# Swapping residues in a minibinder against an FCB group phosphoesterase

The target is a phosphoesterase from the FCB group, possibly a single domain of it.

Target sequence: MRIAVLSDTHIPTRLGAIPGRVYEVCAECDLILHAGDVVELEVLHDLERFAPLKAVSGNMDPCDITERYPESLELTIEGFRICMTHGSGPGFGLRERLLRRFQPRNPDIIIYGHSHEFNNDLKDGVLRLNPGAVSSSKGKRSMALLTLEEGSEPKVEKITF

Starting binder sequence: RIVELRPPDGRVLRVRAPAGEDVRVIPLPPDADDADLGPDSVRFLRITQDGKRPRARTVTLRPDESGRETDAEELLASR

Every structure and outcome here is a computed prediction, not a laboratory measurement.

## Mutant 1

Is binding lost with the swap of the binder's alanine 32 to proline?

Prediction: No, it improves. This loop residue keeps touching the target's Leu15 and Ala17 and adds Pro19, though the binder's Asp31 leaves Pro19 and its Pro27 loses a backbone hydrogen bond to the target's Arg49. Proline's ring may stiffen the loop in a useful shape. This mutant becomes the template, the best design so far.

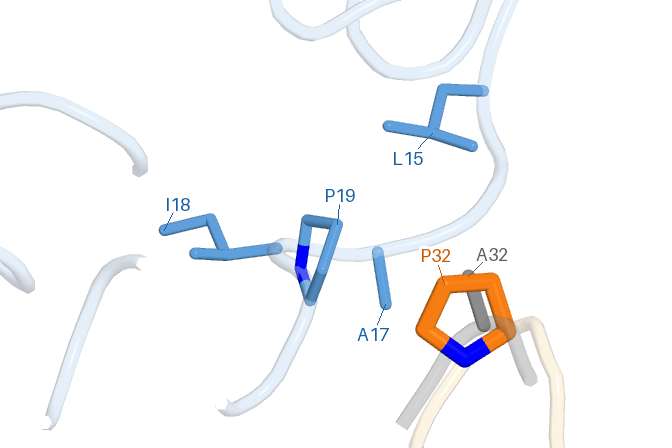
Alanine 32 to proline beside the target's Leu15, Ala17, Ile18 and Pro19, with the old side chain gray, the new one orange and target residues blue. Here and below, any dashes link polar atoms that lie close in one sampled model; some don't hold up in repeat predictions, and the text doesn't count them.

## Mutant 2

How does swapping aspartate 31 to glutamate, leucine 45 to phenylalanine and isoleucine 47 to leucine change affinity?

Prediction: Probably lowers it, so the template stays. Glu31, in a loop, gains the target's Pro19. On the binder's fourth strand, however, Phe45 trades the target's Tyr23 and Glu24 for Ala27, which Leu47 releases. The binder's Pro54 also leaves the target's Glu28. Poorer packing against this target helix may be responsible.

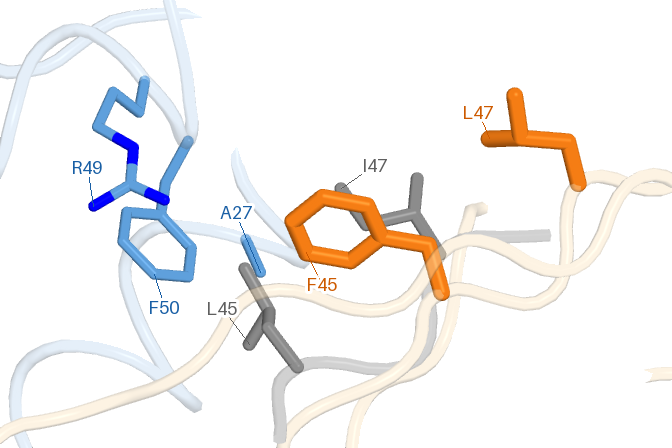
Leucine 45 to phenylalanine and isoleucine 47 to leucine near the target's Ala27, Arg49 and Phe50, with the old binder overlaid on the new pose.

## Mutant 3

Is this binder improved by threonine 58 to valine?

Prediction: It appears not; little changes, and the template stays. On the fifth strand, valine preserves the packing against the target's Gly20 and Glu24 and the backbone hydrogen bond to Glu24. Only the hydroxyl's hydrogen bond to Glu24 disappears, so it seems dispensable.

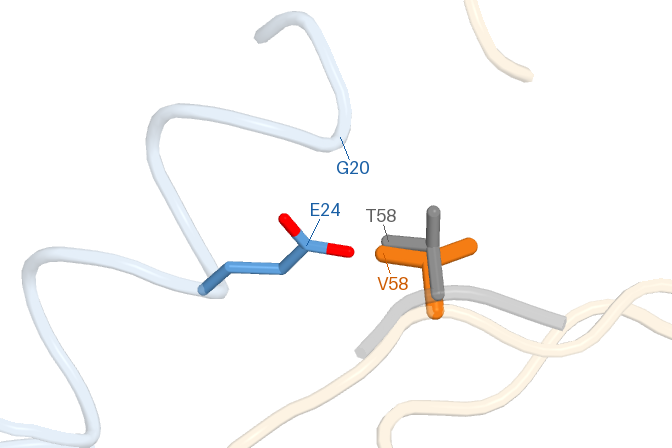
Threonine 58 to valine beside the target's Gly20 and Glu24.

## Mutant 4

Do proline 27 to glutamine and leucine 37 to alanine help or harm binding?

Prediction: They help, making this the template. Strand residue 27 only grazes the target's Arg49 either way, and loop residue 37 has no lasting contact. The binder loop between them shifts: Pro29 meets the target's Asp46, Asp31 trades its hydrogen bond to Gly20 for contact with Ala17, and Pro32 moves from Leu15 and Ala17 to Gly16. The benefit may be indirect.

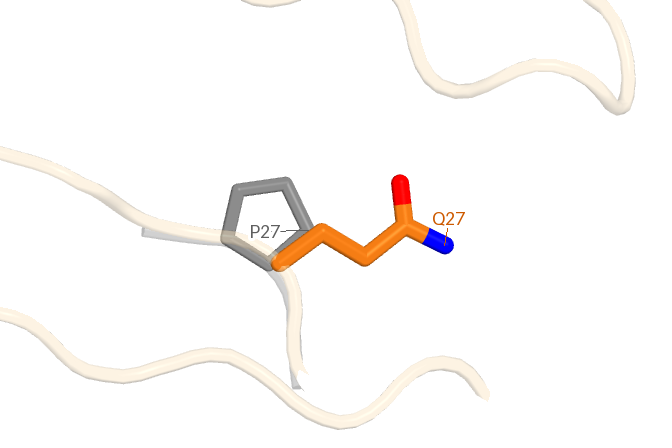
Proline 27 to glutamine, with no target residue near enough to show.

## Mutant 5

Is binding lost with glutamine 27 to alanine and arginine 43 to tyrosine?

Prediction: Yes, it declines sharply, and the template stands. No reliable complex emerges. The template's Gln27 hardly meets the target, whereas its Arg43, on the fourth strand, hydrogen bonds to the backbone of the target's Ile18. Tyrosine may be unable to replace that long, flexible donor, though neither swap is tested alone.

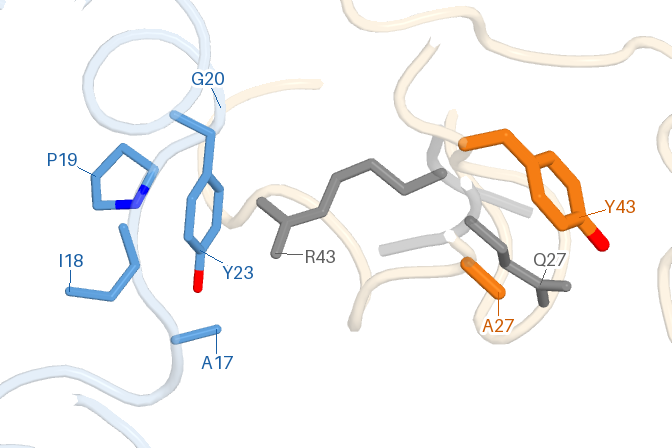
Arginine 43 to tyrosine and glutamine 27 to alanine, with the target's Ile18, Pro19 and Tyr23.

## Mutant 6

How do the binder swaps glycine 20 to serine, arginine 46 to valine and threonine 58 to valine change affinity?

Prediction: They probably raise it, and all carry forward. Loop position 20 and strand position 46 stay off the target, while Val58 behaves as in mutant 3. The binder's Arg57 gains a salt bridge to the target's Glu24, although its Arg79 nears the similarly charged Arg21. Valine suits strands, but no single swap can take the credit.

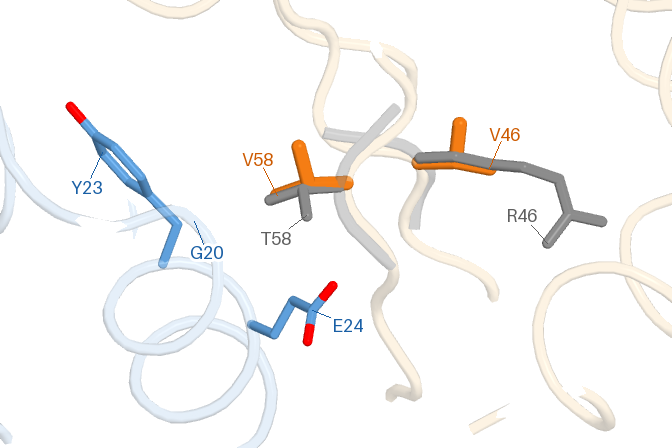
Threonine 58 to valine and arginine 46 to valine, with the target's Gly20, Tyr23 and Glu24.

## Mutant 7

Is this binder improved by leucine 28 to phenylalanine and valine 58 to lysine?

Prediction: It appears not; binding worsens greatly, so both are dropped. The binder's placement becomes uncertain. In the template, loop residue Leu28 rests against the target's Tyr23 and Phe50, and Val58 against Gly20 and Glu24. Either larger replacement could crowd these contacts.

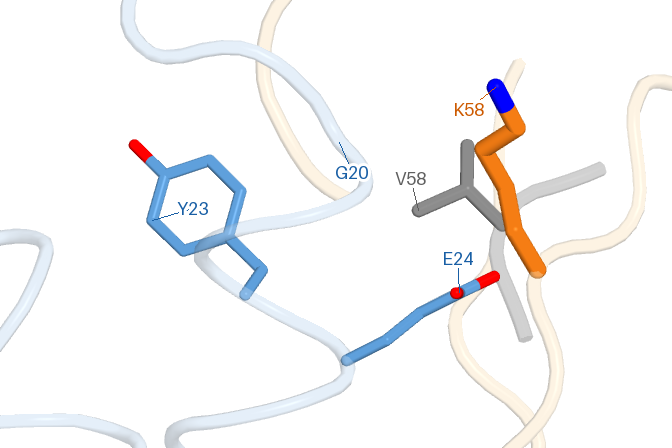
Valine 58 to lysine near the target's Gly20, Tyr23 and Glu24.

## Mutant 8

Do leucine 28 to aspartate and leucine 45 to methionine help or harm binding?

Prediction: They harm it severely, leaving the template unchanged. No dependable binding arrangement is found. Both leucines originally touch the target's Tyr23 and Phe50. Aspartate brings charge to this oily patch and methionine lacks leucine's branched shape, so either might spoil the fit.

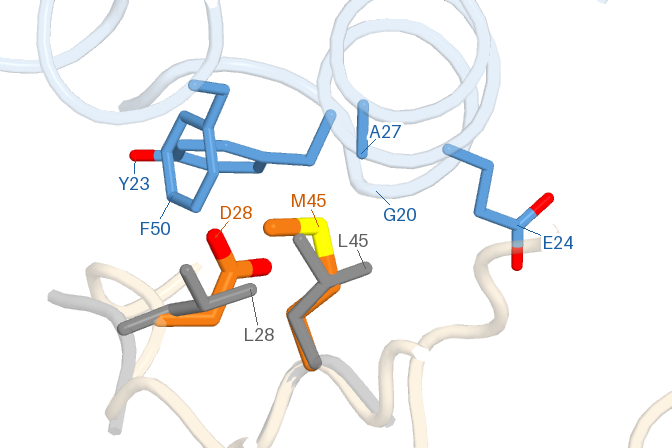
Leucine 45 to methionine and leucine 28 to aspartate, overlaid on the template's pose near the target's Tyr23, Glu24 and Phe50.

## Mutant 9

Is binding lost with proline 32 to valine, aspartate 33 to valine and arginine 57 to lysine?

Prediction: Yes, it falls steeply, and the template stays. The modelled complex is unreliable. Previously, the binder's Pro32 touches the target's Gly16, Asp33 hydrogen bonds to that glycine's backbone, and Arg57 pairs with Glu24. Lysine keeps the charge, but the valines remove a rigid ring and a polar side chain, perhaps unsettling the loop.

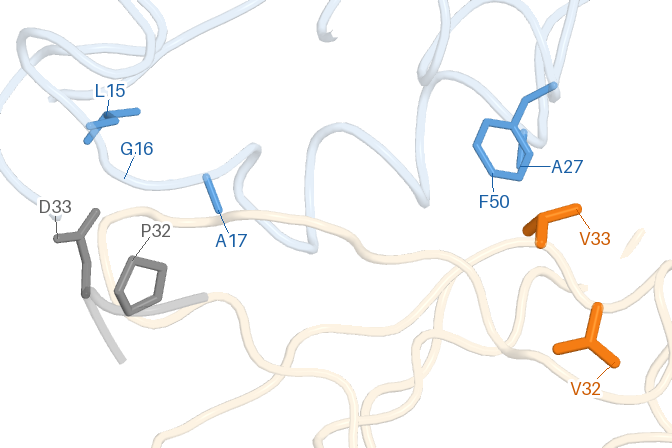
Aspartate 33 to valine and proline 32 to valine, overlaid on the template's pose with the target's Leu15, Gly16 and Ala17.

## Mutant 10

How do arginine 55 to serine and alanine 56 to arginine change affinity?

Prediction: They probably lower it greatly, and neither is kept. The binder has no convincing placement. On the template's fifth strand, Arg55 only brushes the target's Glu28, but Ala56 nestles against Glu24 and makes a backbone hydrogen bond to Glu28. Arginine may be too large there, despite the attractive charges.

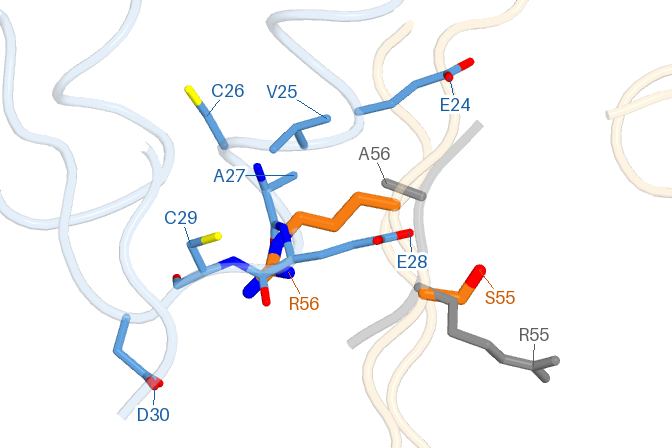
Alanine 56 to arginine and arginine 55 to serine, overlaid on the template's pose near the target's Glu24, Ala27 and Glu28.

## Mutant 11

Is this binder improved by aspartate 31 to leucine and alanine 56 to tyrosine?

Prediction: It appears not; binding is much worse, and the template remains. Again the complex is uncertain. The template's Asp31 touches the target's Ala17, so its replacement may matter. Still, a second bulky residue in place of Ala56 suggests that space beside the target's Glu24 and Glu28 is tight.

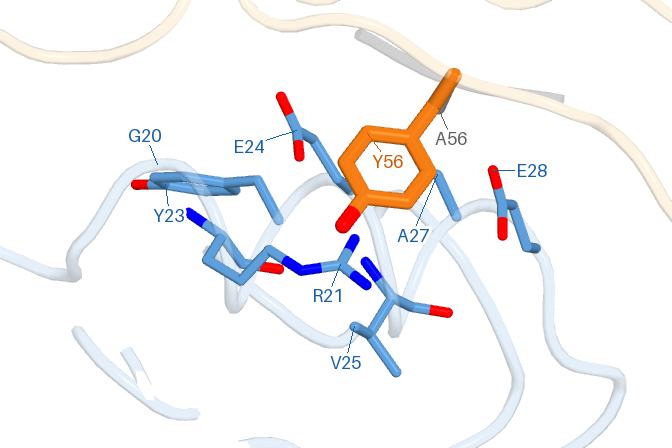
Alanine 56 to tyrosine, overlaid on the template's pose near the target's Glu24, Ala27 and Glu28.

## Mutant 12

Do leucine 28 to lysine, aspartate 31 to glutamate and aspartate 33 to asparagine help or harm binding?

Prediction: They harm it greatly and are discarded. No trustworthy arrangement results. The last two swaps are conservative, though they alter loop residues touching the target's Ala17 and Gly16. Lysine puts charge beside the target's Tyr23 and Phe50. Leu28 looks important, but it is never swapped alone.

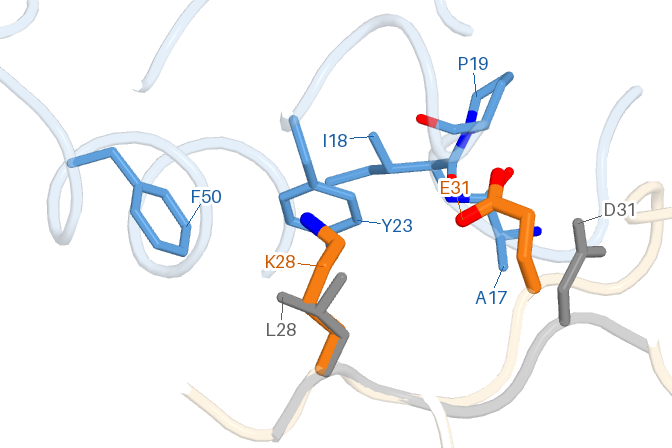
Leucine 28 to lysine and aspartate 31 to glutamate, overlaid on the template's pose near the target's Ala17, Tyr23 and Phe50.

## Mutant 13

Is binding lost with proline 7 to alanine?

Prediction: No, it strengthens, giving a new template. Neither residue at this first-strand position holds onto the target. The binder's Arg57 switches its salt bridge from the target's Glu24 to Glu28, which does not clearly explain the gain.

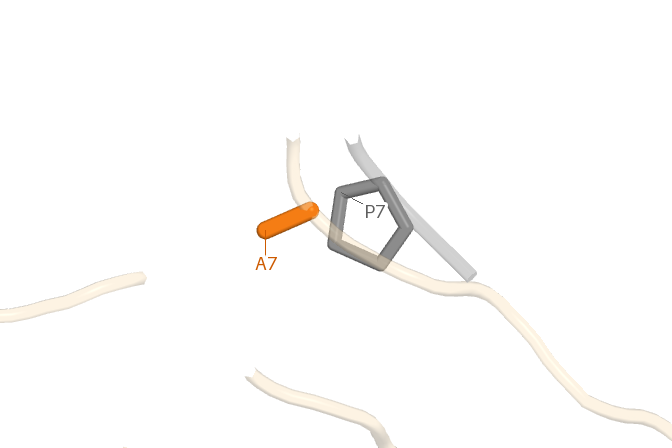
Proline 7 to alanine, with no target residue near enough to show.

## Mutant 14

How does leucine 45 to tyrosine change affinity?

Prediction: Probably lowers it drastically, so leucine stays. This swap alone leaves the binder without a credible placement. Leucine fits against the target's Tyr23, Glu24 and Phe50, where a broad, rigid ring may not.

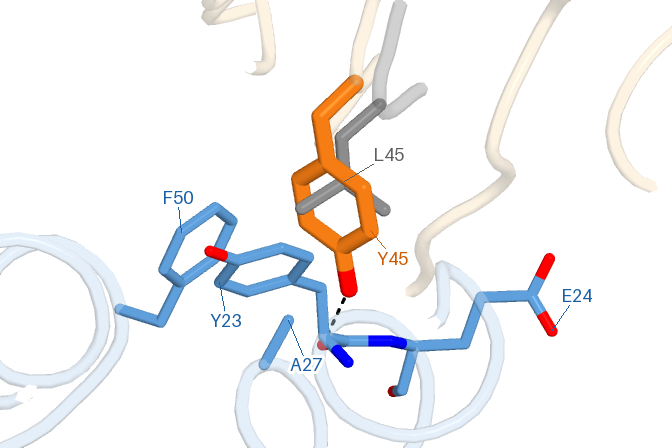
Leucine 45 to tyrosine among the target's Tyr23, Glu24, Ala27 and Phe50.

## Mutant 15

Is this binder improved by valine 25 to leucine and threonine 48 to valine?

Prediction: It appears so, and both enter the template. Neither strand position makes lasting target contact before or after. The more hydrophobic side chains may support the binder's own fold, but the contacts offer no explanation.

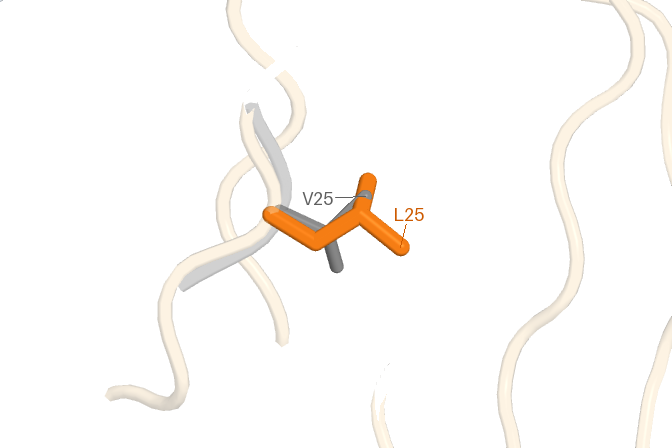
Valine 25 to leucine, with no target residue near enough to show.

## Mutant 16

Do proline 8 to aspartate and arginine 11 to leucine help or harm binding?

Prediction: Neither, really, so the template stays. These positions, in a loop and the second strand, remain clear of the target, which may be why the shift in charge matters little.

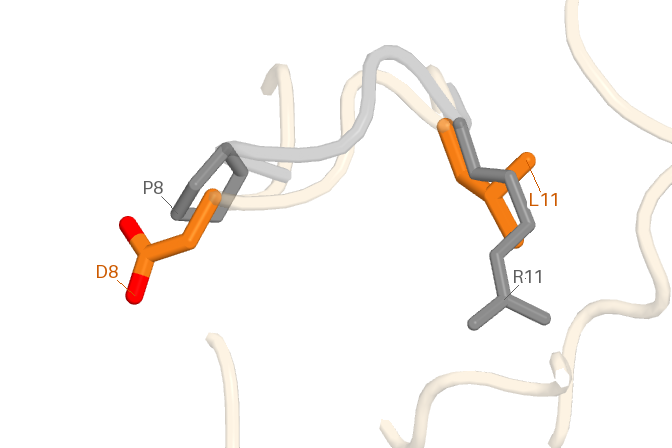
Proline 8 to aspartate and arginine 11 to leucine, with no target residue near enough to show.

## Mutant 17

Is binding lost with leucine 45 to phenylalanine?

Prediction: Yes, it declines sharply, and leucine is retained. Phenylalanine keeps the target's Tyr23, Glu24 and Phe50 and adds Ala27. However, the binder's Ile47, Pro54 and Ala56 lose their packing against Ala27, Glu28 and Glu24, respectively. The ring seems to prop its neighbors away from the helix, so a locally gained contact can cost the wider interface.

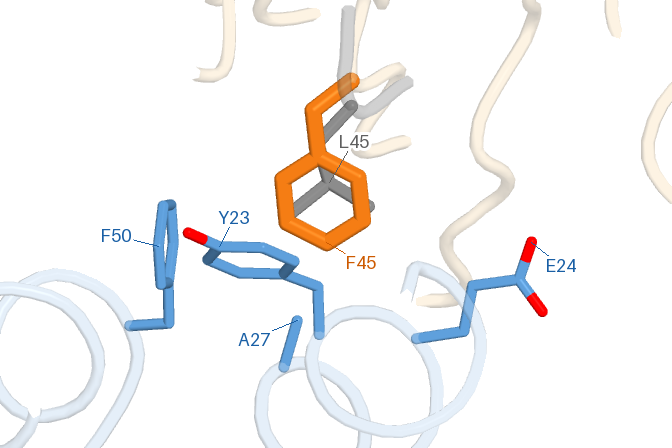
Leucine 45 to phenylalanine among the target's Tyr23, Glu24, Ala27 and Phe50.

## The resulting binder

Mutant 15 is the best overall, carrying the swaps from mutants 1, 4, 6, 13 and 15. It is predicted to bind far better than the starting design, with a confidently modelled interface.

Final sequence: RIVELRAPDGRVLRVRAPASEDVRLIQLPPDPDDADAGPDSVRFLVIVQDGKRPRARVVTLRPDESGRETDAEELLASR

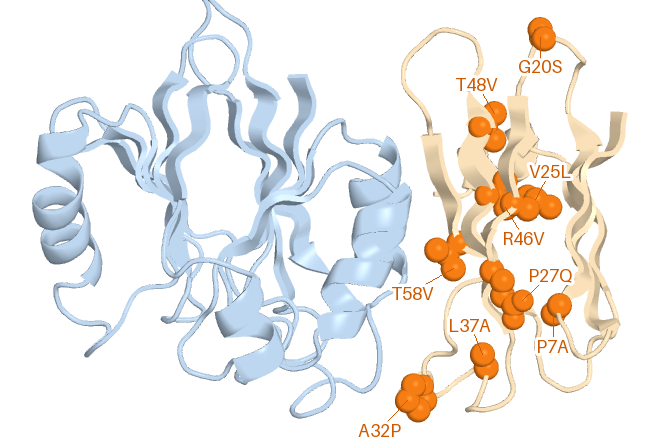
The final complex, with the target pale blue, the binder pale orange and side chains that differ from the start as orange spheres.

## What the predictions favor

At the target's Tyr23 and Phe50, the predictions favor branched, nonaromatic hydrophobic side chains: the binder's Ile26, Leu28 and Leu45, with Ile47 nearby on Ala27. Position 45 gives the clearest evidence, since either aromatic swap alone is very costly.

Along the target's Gly20, Glu24 and Glu28, they favor compact residues that allow backbone hydrogen bonds: alanine at binder position 56 and valine or threonine at 58. At the target loop from Gly16 to Ile18, they favor the binder's Pro32, flanked by Asp31 and Asp33, with Arg43 as a hydrogen bond donor.

Avoid aromatic rings at binder position 45. Bulk at 56 or 58 and charge or a ring at 28 also look risky, though that evidence comes from combined swaps. Once the contacting residues fit, positions off the interface are worth varying, since several predicted gains arise there.